Side-chain replacements in a minibinder against bacterial phosphoglycerate mutase

An exposed leucine, set on a helix between an arginine and a glutamate, marks this site on bacterial 2,3-diphosphoglycerate-dependent phosphoglycerate mutase, an enzyme of glycolysis. The binder is a helical miniprotein of 94 residues. All structures and effects on binding are computed rather than measured, and may be mistaken.

Target sequence: MVGERQIILWRHGRTSWNAERRFQGQSDIELDDEGRAQAERAAELLAYLEPDRIIASDLARAWATAQALSVRTGVHVRADARLRETFAGEWEGLSRAELLERHGDEVARWASDSAARPGGGETRIEVADRVVAAITDGLEELAESETLVVATHGGAARAGIGALLELPPEQWACLGVLSNCAWSILSENSTGFGPAWRLQEYNAGSLPTPALADDR

Starting binder: SISDEYLKALVNNFLSDLLELVSGLLEGNEEEAAKIIKKFFKALGIDLDDDEVQVLIKILKKIEEEGSVTEEEFKQLKSMQRFLLAVKKYDIIF

Structure prediction before any mutation:
Amino acid sequence: MVGERQIILWRHGRTSWNAERRFQGQSDIELDDEGRAQAERAAELLAYLEPDRIIASDLARAWATAQALSVRTGVHVRADARLRETFAGEWEGLSRAELLERHGDEVARWASDSAARPGGGETRIEVADRVVAAITDGLEELAESETLVVATHGGAARAGIGALLELPPEQWACLGVLSNCAWSILSENSTGFGPAWRLQEYNAGSLPTPALADDR
Amino acid sequence: SISDEYLKALVNNFLSDLLELVSGLLEGNEEEAAKIIKKFFKALGIDLDDDEVQVLIKILKKIEEEGSVTEEEFKQLKSMQRFLLAVKKYDIIF
Repeated sequence: MVGERQIILWRHGRTSWNAERRFQGQSDIELDDEGRAQAERAAELLAYLEPDRIIASDLARAWATAQALSVRTGVHVRADARLRETFAGEWEGLSRAELLERHGDEVARWASDSAARPGGGETRIEVADRVVAAITDGLEELAESETLVVATHGGAARAGIGALLELPPEQWACLGVLSNCAWSILSENSTGFGPAWRLQEYNAGSLPTPALADDR
Repeated sequence: SISDEYLKALVNNFLSDLLELVSGLLEGNEEEAAKIIKKFFKALGIDLDDDEVQVLIKILKKIEEEGSVTEEEFKQLKSMQRFLLAVKKYDIIF
């Protein structure tokens, strides 16, 4: 392979709010026991990819996930608040059922419109802009063939990937939300033909079996 | 089958969450429970008929008493196309 940089977008491990199907947003919920185990298993696998730089959301669940990799590799984690999950205002802490019961029309609009504001918070477009900015800074002076790991959240990773692939925002729904502790790999395209980044792997490391799938 | 086990997990999550909304109403106020169930499905773009709502109330009462859906109840739910669509929409909308 010609010396192309890689980005690994890595979703944090499970929290109790994932298990309860509650919208977390920027509420600072910690990993649960299963989430910590997920982070250890993912870190073991990701260490084989020999990451050169690690950046992470400063929310506890993403920070703790990234630390599992840092301990194994000796690569320091740099926190960046621009990698946080969507700020979702009044929706934070509500379960999916409560959201549909109380805010059903807004949920339907948010599902189809990247410019909608969940709970009065951020649009998917605003999230993508700040995530890409953080990744751009994280790539600064990273050498050819080197790898940046980005520990972040389900919504943030999806919006960031959509933007890096240069998909129109109305098409980002074609990307599934990463499973807890799963990752996606983008390779830099220096040829000038097509978008600057190519998707190489999506939702890697996500199994358990489908019958035991988490809530995402 | 594996696909059935996955669908069963989605159905159980959906029903567990729906039960949380209506559990205090199932024995004393089925009319209000029915209204909440219809509103919940409508938020997913699905208009349940009265018969479907009554099937769900019966199953939810049984889950509240016994903890889980039986295989026979799962087969019944699999035959309810509007219900299955709601379960799938619920899984992916967030």

That leucine, target Leu100, is initially surrounded by binder Phe40, Ala43, Leu44, Tyr90 and Phe94, while binder Asn13 and Asp17 engage Arg21 on a target loop. Each step makes a replacement in the baseline, meaning the best design so far, and is compared with it.

Phe40 to Ser, in the binder's second helix, is predicted to be harmless but no improvement, so phenylalanine stays. The ring rests against target Ala97 and Leu100, whereas serine only grazes Leu100 and Glu101. This suggests that the ring contributes little overall, despite its contacts.

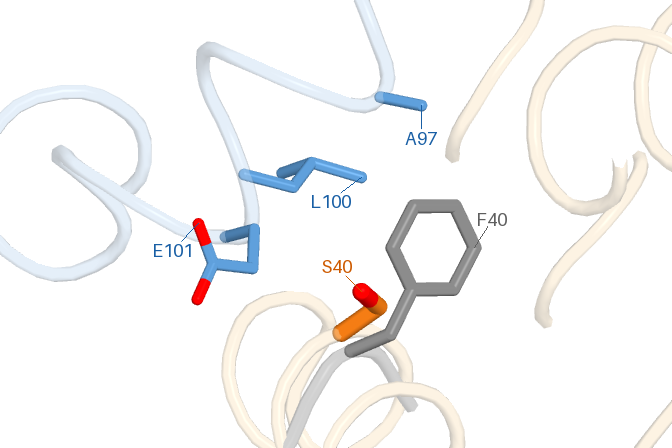
Binder Phe40 to Ser, with the old side chain gray, the new one orange, and target Ala97, Leu100 and Glu101 blue. In every panel, a dashed line is a polar contact in that particular model; the text follows the consensus of the predictions, so the two can differ.

Ala43 to Gly, a turn further along, is expected to enhance affinity and enters the baseline. Alanine presses on target Leu100, while glycine sits at the edge of contact with Leu100 and Gly104. Binder Lys39 now lies against target Glu101 and forms a salt bridge with it. Removing the methyl group may let the helices settle so that these charges meet.

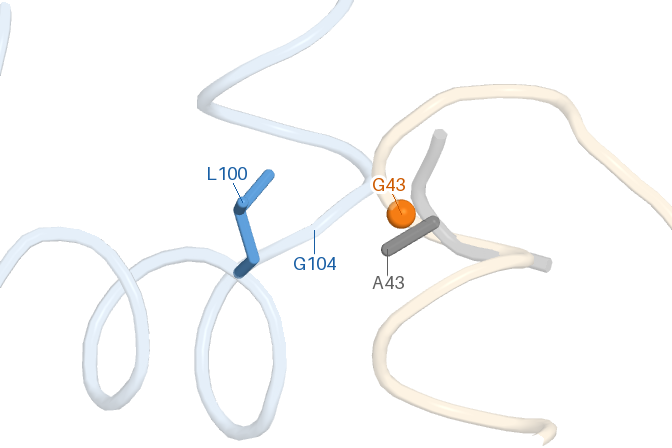
Binder Ala43 to Gly, with target Leu100 and Gly104.

Phe41 to His, in the same helix, is predicted to be very harmful and is discarded. Neither residue has a lasting contact with the target. Elsewhere, binder Tyr90 loses its backbone hydrogen bond to target Arg96, and binder Lys39 gains a hydrogen bond to the backbone of target Glu101. A polar ring may disturb the binder's own packing and shift the interface indirectly.

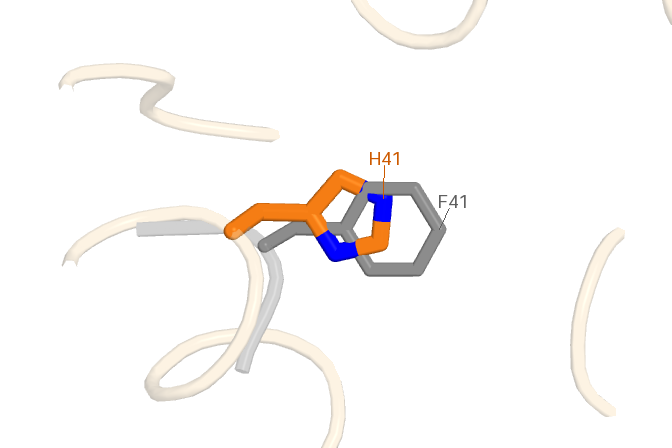
Binder Phe41 to His, with no target residue near enough to draw.

Thr70 to Ser, in a binder loop, is expected to leave affinity about the same, and the baseline keeps threonine. Neither side chain engages the target, so the lost methyl group probably matters little.

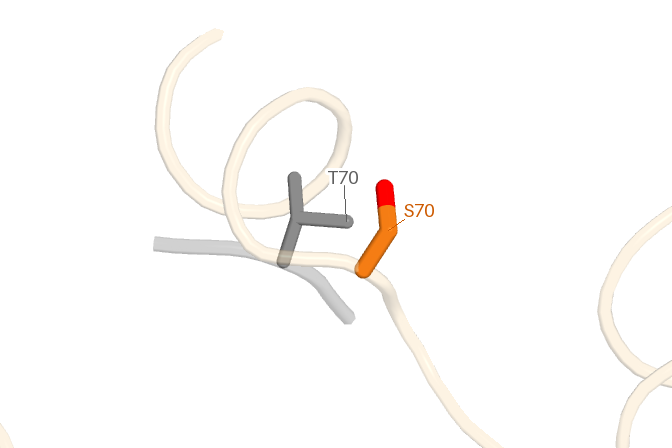
Binder Thr70 to Ser, with no target residue in range.

In the first helix, Asp17 to Val is expected to reduce affinity sharply and is rejected. Aspartate lies against target Arg21 in a salt bridge, and with valine the binder cannot be placed reliably on the target. Loss of the charge pair is a plausible cause, although valine is also poorly suited to helices.

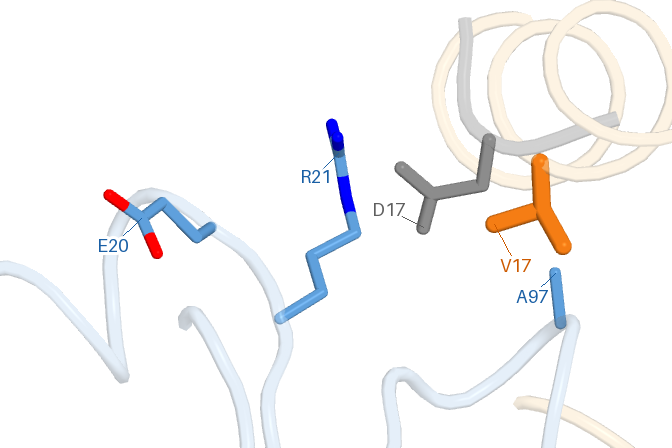
Binder Asp17 to Val, with target Glu20, Arg21 and Ala97.

Lys39 to Arg, in the second helix, is predicted to be helpful and is carried forward with Gly43. Arginine preserves both the packing and the salt bridge with target Glu101, and binder Ile36 now also reaches that glutamate. The broad guanidinium group may pair with the carboxylate in a better geometry than the amine of lysine does.

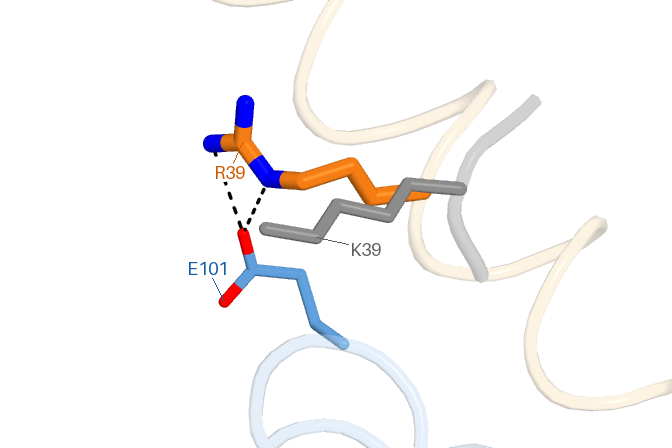
Binder Lys39 to Arg, with target Glu101.

The next step, Ile36 to Glu in the same helix, is predicted to be very harmful, and isoleucine stays. Isoleucine leans on target Glu101, whereas the variant yields no dependable arrangement of the complex. A new negative charge here could repel Glu101 or compete with it for binder Arg39.

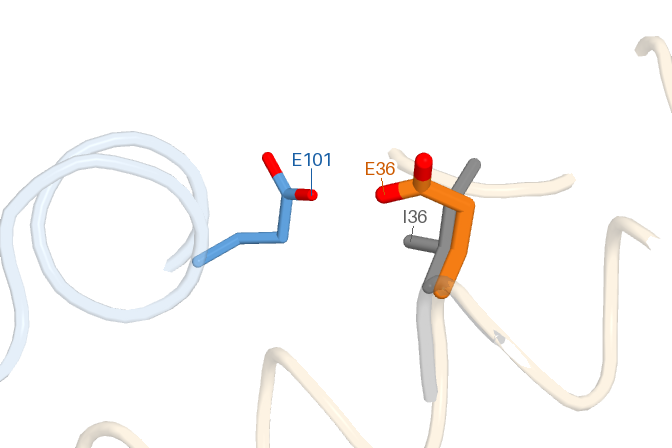
Binder Ile36 to Glu, overlaid on the earlier design's pose, with target Glu101.

Tyr90 to Leu, in the fifth helix, is expected to reduce affinity and is not retained. Leucine still contacts target Arg96 and Leu100, but the backbone hydrogen bond to Arg96 disappears. Binder Ile36 and Ile93 also part from target Glu101 and Val107, respectively. New contacts link binder Ile2, Ser16 and Asp17 to target Pro208, Arg21 and Arg96, in that order. The binder appears to shift toward its first helix, without making up for what the tyrosine provides.

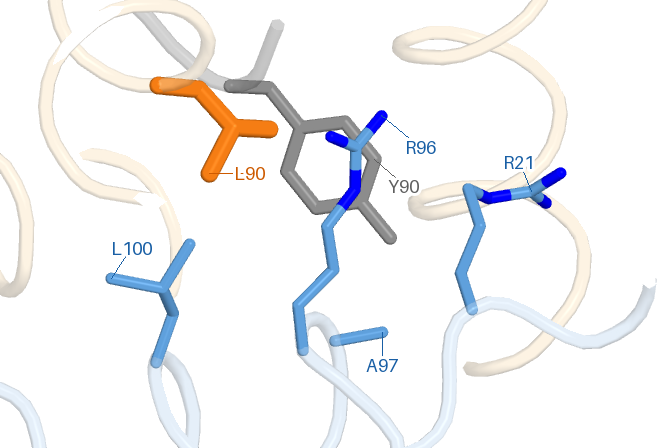
Binder Tyr90 to Leu, with target Arg21, Arg96, Ala97 and Leu100.

At the binder's C terminus, Phe94 to Tyr is predicted to be harmful, so the baseline stands. Phenylalanine nestles among target Phe23, Arg96, Leu99, Leu100, Val107 and Trp110. Tyrosine loses touch with Leu99, Leu100 and Val107, although binder Tyr90 and Ile93 gain some packing nearby. This largely nonpolar pocket probably accommodates a hydroxyl poorly, displacing the ring.

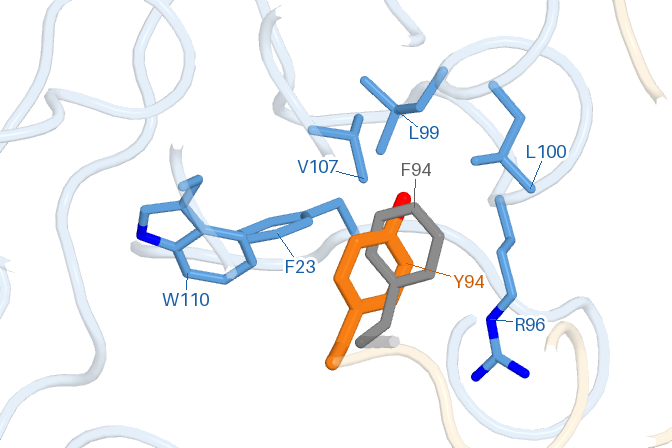
Binder Phe94 to Tyr, with target Phe23, Arg96, Leu99, Leu100, Val107 and Trp110.

Gly43 to Lys, in the second helix, is expected to reduce affinity greatly, and glycine remains. Where glycine hardly meets the target, lysine lies across Leu100 and Glu101 and hydrogen bonds to the Glu101 backbone. However, binder Leu21 separates from target Glu98 and Glu101, and binder Ile36 from Glu101. Together with the alanine result, this suggests that a side chain here props the helices apart, even while making contacts of its own.

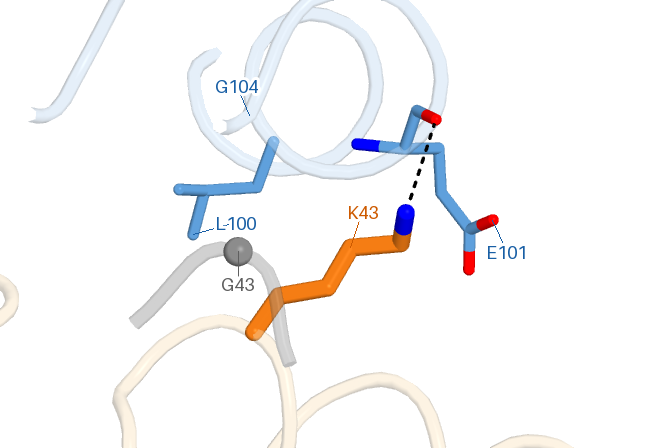
Binder Gly43 to Lys, with target Leu100, Glu101 and Gly104.

Ile93 to Leu, in the fifth helix, is predicted to be harmless, with no gain to carry forward. Both isomers rest on target Val107, so this position seems to accept either shape of aliphatic side chain.

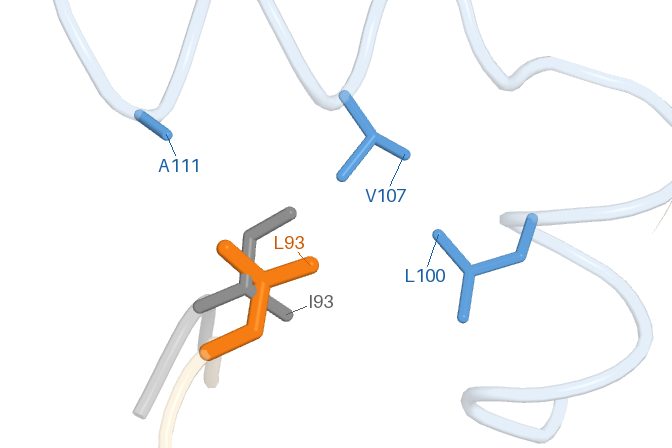
Binder Ile93 to Leu, with target Leu100, Val107 and Ala111.

Phe40 to Ile, in the second helix, is expected to enhance affinity and joins Arg39 and Gly43 in the baseline. Its packing moves from target Ala97 and Leu100 to Leu100 and Glu101. Binder Tyr90 now settles against Ala97, while binder Leu21 leaves Glu101. Isoleucine may supply nonpolar contact that serine lacks while freeing space that phenylalanine occupies.

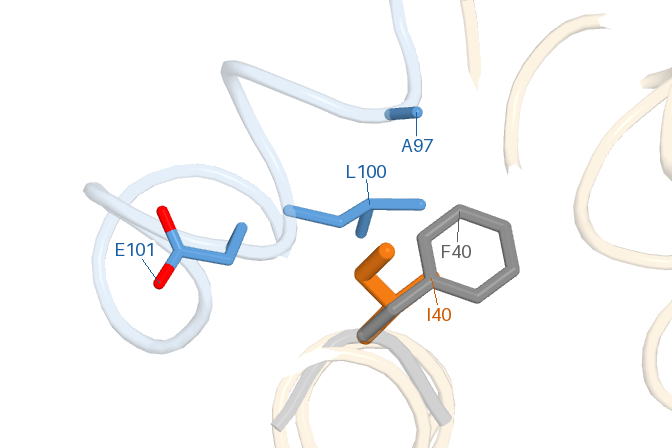
Binder Phe40 to Ile, with target Ala97, Leu100 and Glu101.

At the same position, Ile40 to Tyr is predicted to be very harmful and is dropped. Tyrosine trades target Glu101 for Ala97 while staying on Leu100, and binder Leu21 regains Glu101. Binder Tyr90 loses its hydrogen bonds to target Arg96 and Ala97, as does binder Asn13 to target Arg21. A ring extended by a hydroxyl may crowd Tyr90 and unsettle the wider interface.

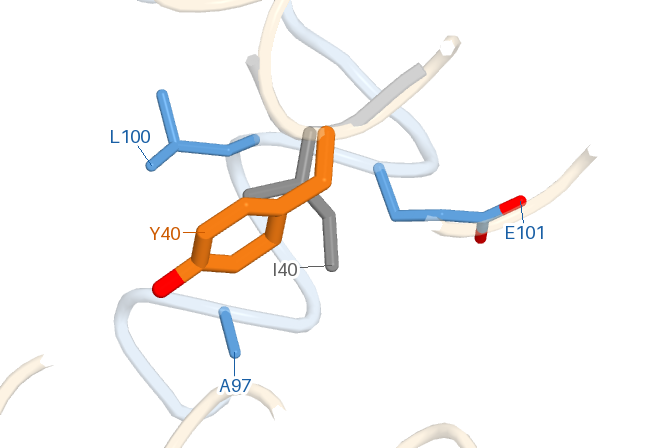
Binder Ile40 to Tyr, with target Ala97, Leu100 and Glu101.

Asp17 to Gln, in the first helix, is expected to reduce affinity severely, so aspartate is kept. The salt bridge to target Arg21 gives way to faint contact with Arg21, Arg96 and Ala97. Also lost are the hydrogen bond from binder Asn13 to Arg21 and a salt bridge between binder Glu20 and target Arg22. Since polar, helix-friendly glutamine fares badly, as valine does, the missing negative charge is the likeliest shared cause.

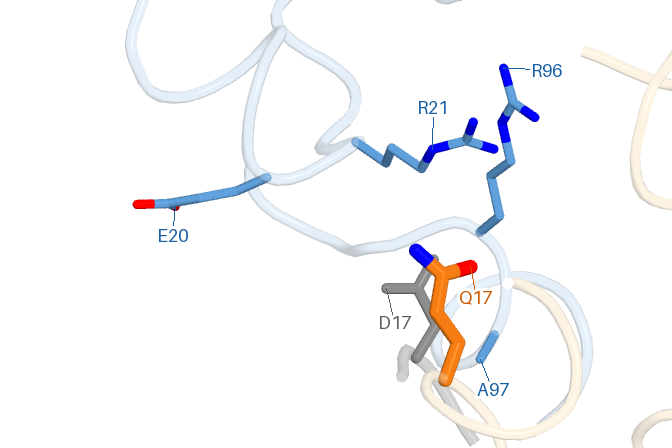
Binder Asp17 to Gln, with target Glu20, Arg21, Arg96 and Ala97.

Tyr6 to Leu, earlier in that helix, is predicted to be harmless but offers no advantage, and tyrosine stays. The ring lies on target Thr209, whereas leucine merely brushes target Leu212. This peripheral contact appears dispensable.

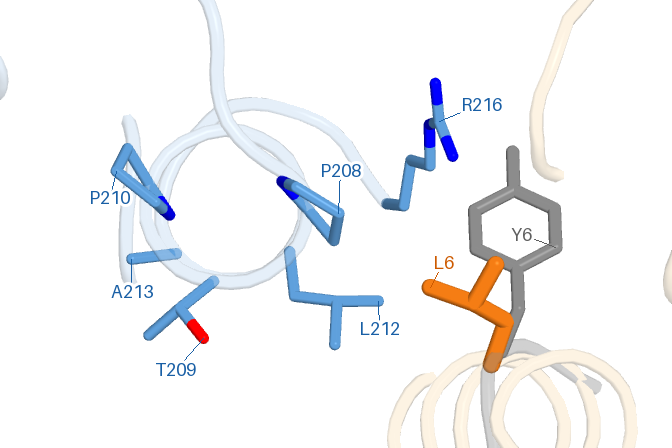
Binder Tyr6 to Leu, with target residues including Thr209, Pro210 and Leu212.

Ile2 to Val, near the binder's N terminus, is expected to leave affinity essentially unchanged and is not adopted. Neither residue holds a consistent target contact in this baseline. Binder Tyr6 comes away from target Thr209, again suggesting that this edge contributes little.

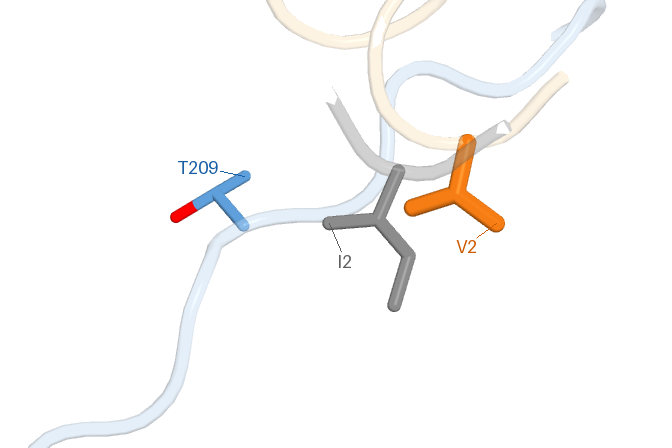
Binder Ile2 to Val, with target Thr209.

The best design overall combines Lys39 to Arg, Phe40 to Ile and Ala43 to Gly. Together these replacements are expected to enhance affinity greatly over the start, and the interface is modelled with confidence.

Final binder: SISDEYLKALVNNFLSDLLELVSGLLEGNEEEAAKIIKRIFKGLGIDLDDDEVQVLIKILKKIEEEGSVTEEEFKQLKSMQRFLLAVKKYDIIF

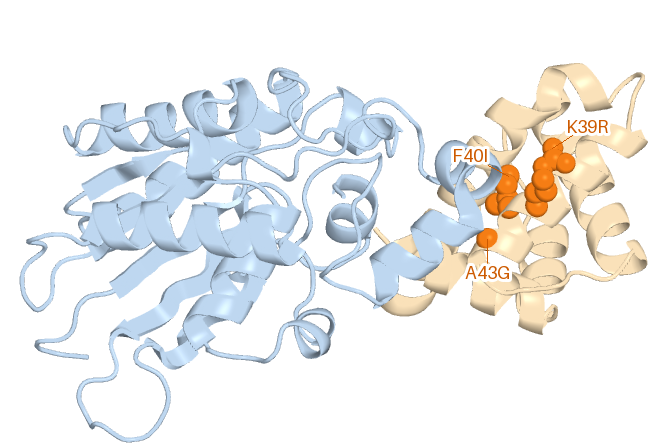
The final complex, with the target pale blue, the binder pale orange, and replaced binder residues Arg39, Ile40 and Gly43 as orange spheres.

The predictions favor a binder that surrounds target Leu100 with nonpolar side chains and pairs the charges around it. On the binder, this means phenylalanine at 94 for the hydrophobic pocket, tyrosine at 90 for packing and hydrogen bonds at target Arg96 and Ala97, isoleucine at 40, and glycine at 43, apparently for clearance. Either isoleucine or leucine serves at 93. Binder Asp17 should face target Arg21, and binder Arg39 should face target Glu101. Binder Asn13, Glu20, Leu21 and Leu44 add contacts whose importance is untested, while positions 2, 6 and 70 tolerate the replacements tried. The predictions disfavor neutralizing position 17, placing an acid at 36 or a long side chain at 43, using tyrosine at 40 or 94, and exchanging Phe41 for a polar ring, even though it lies outside the interface.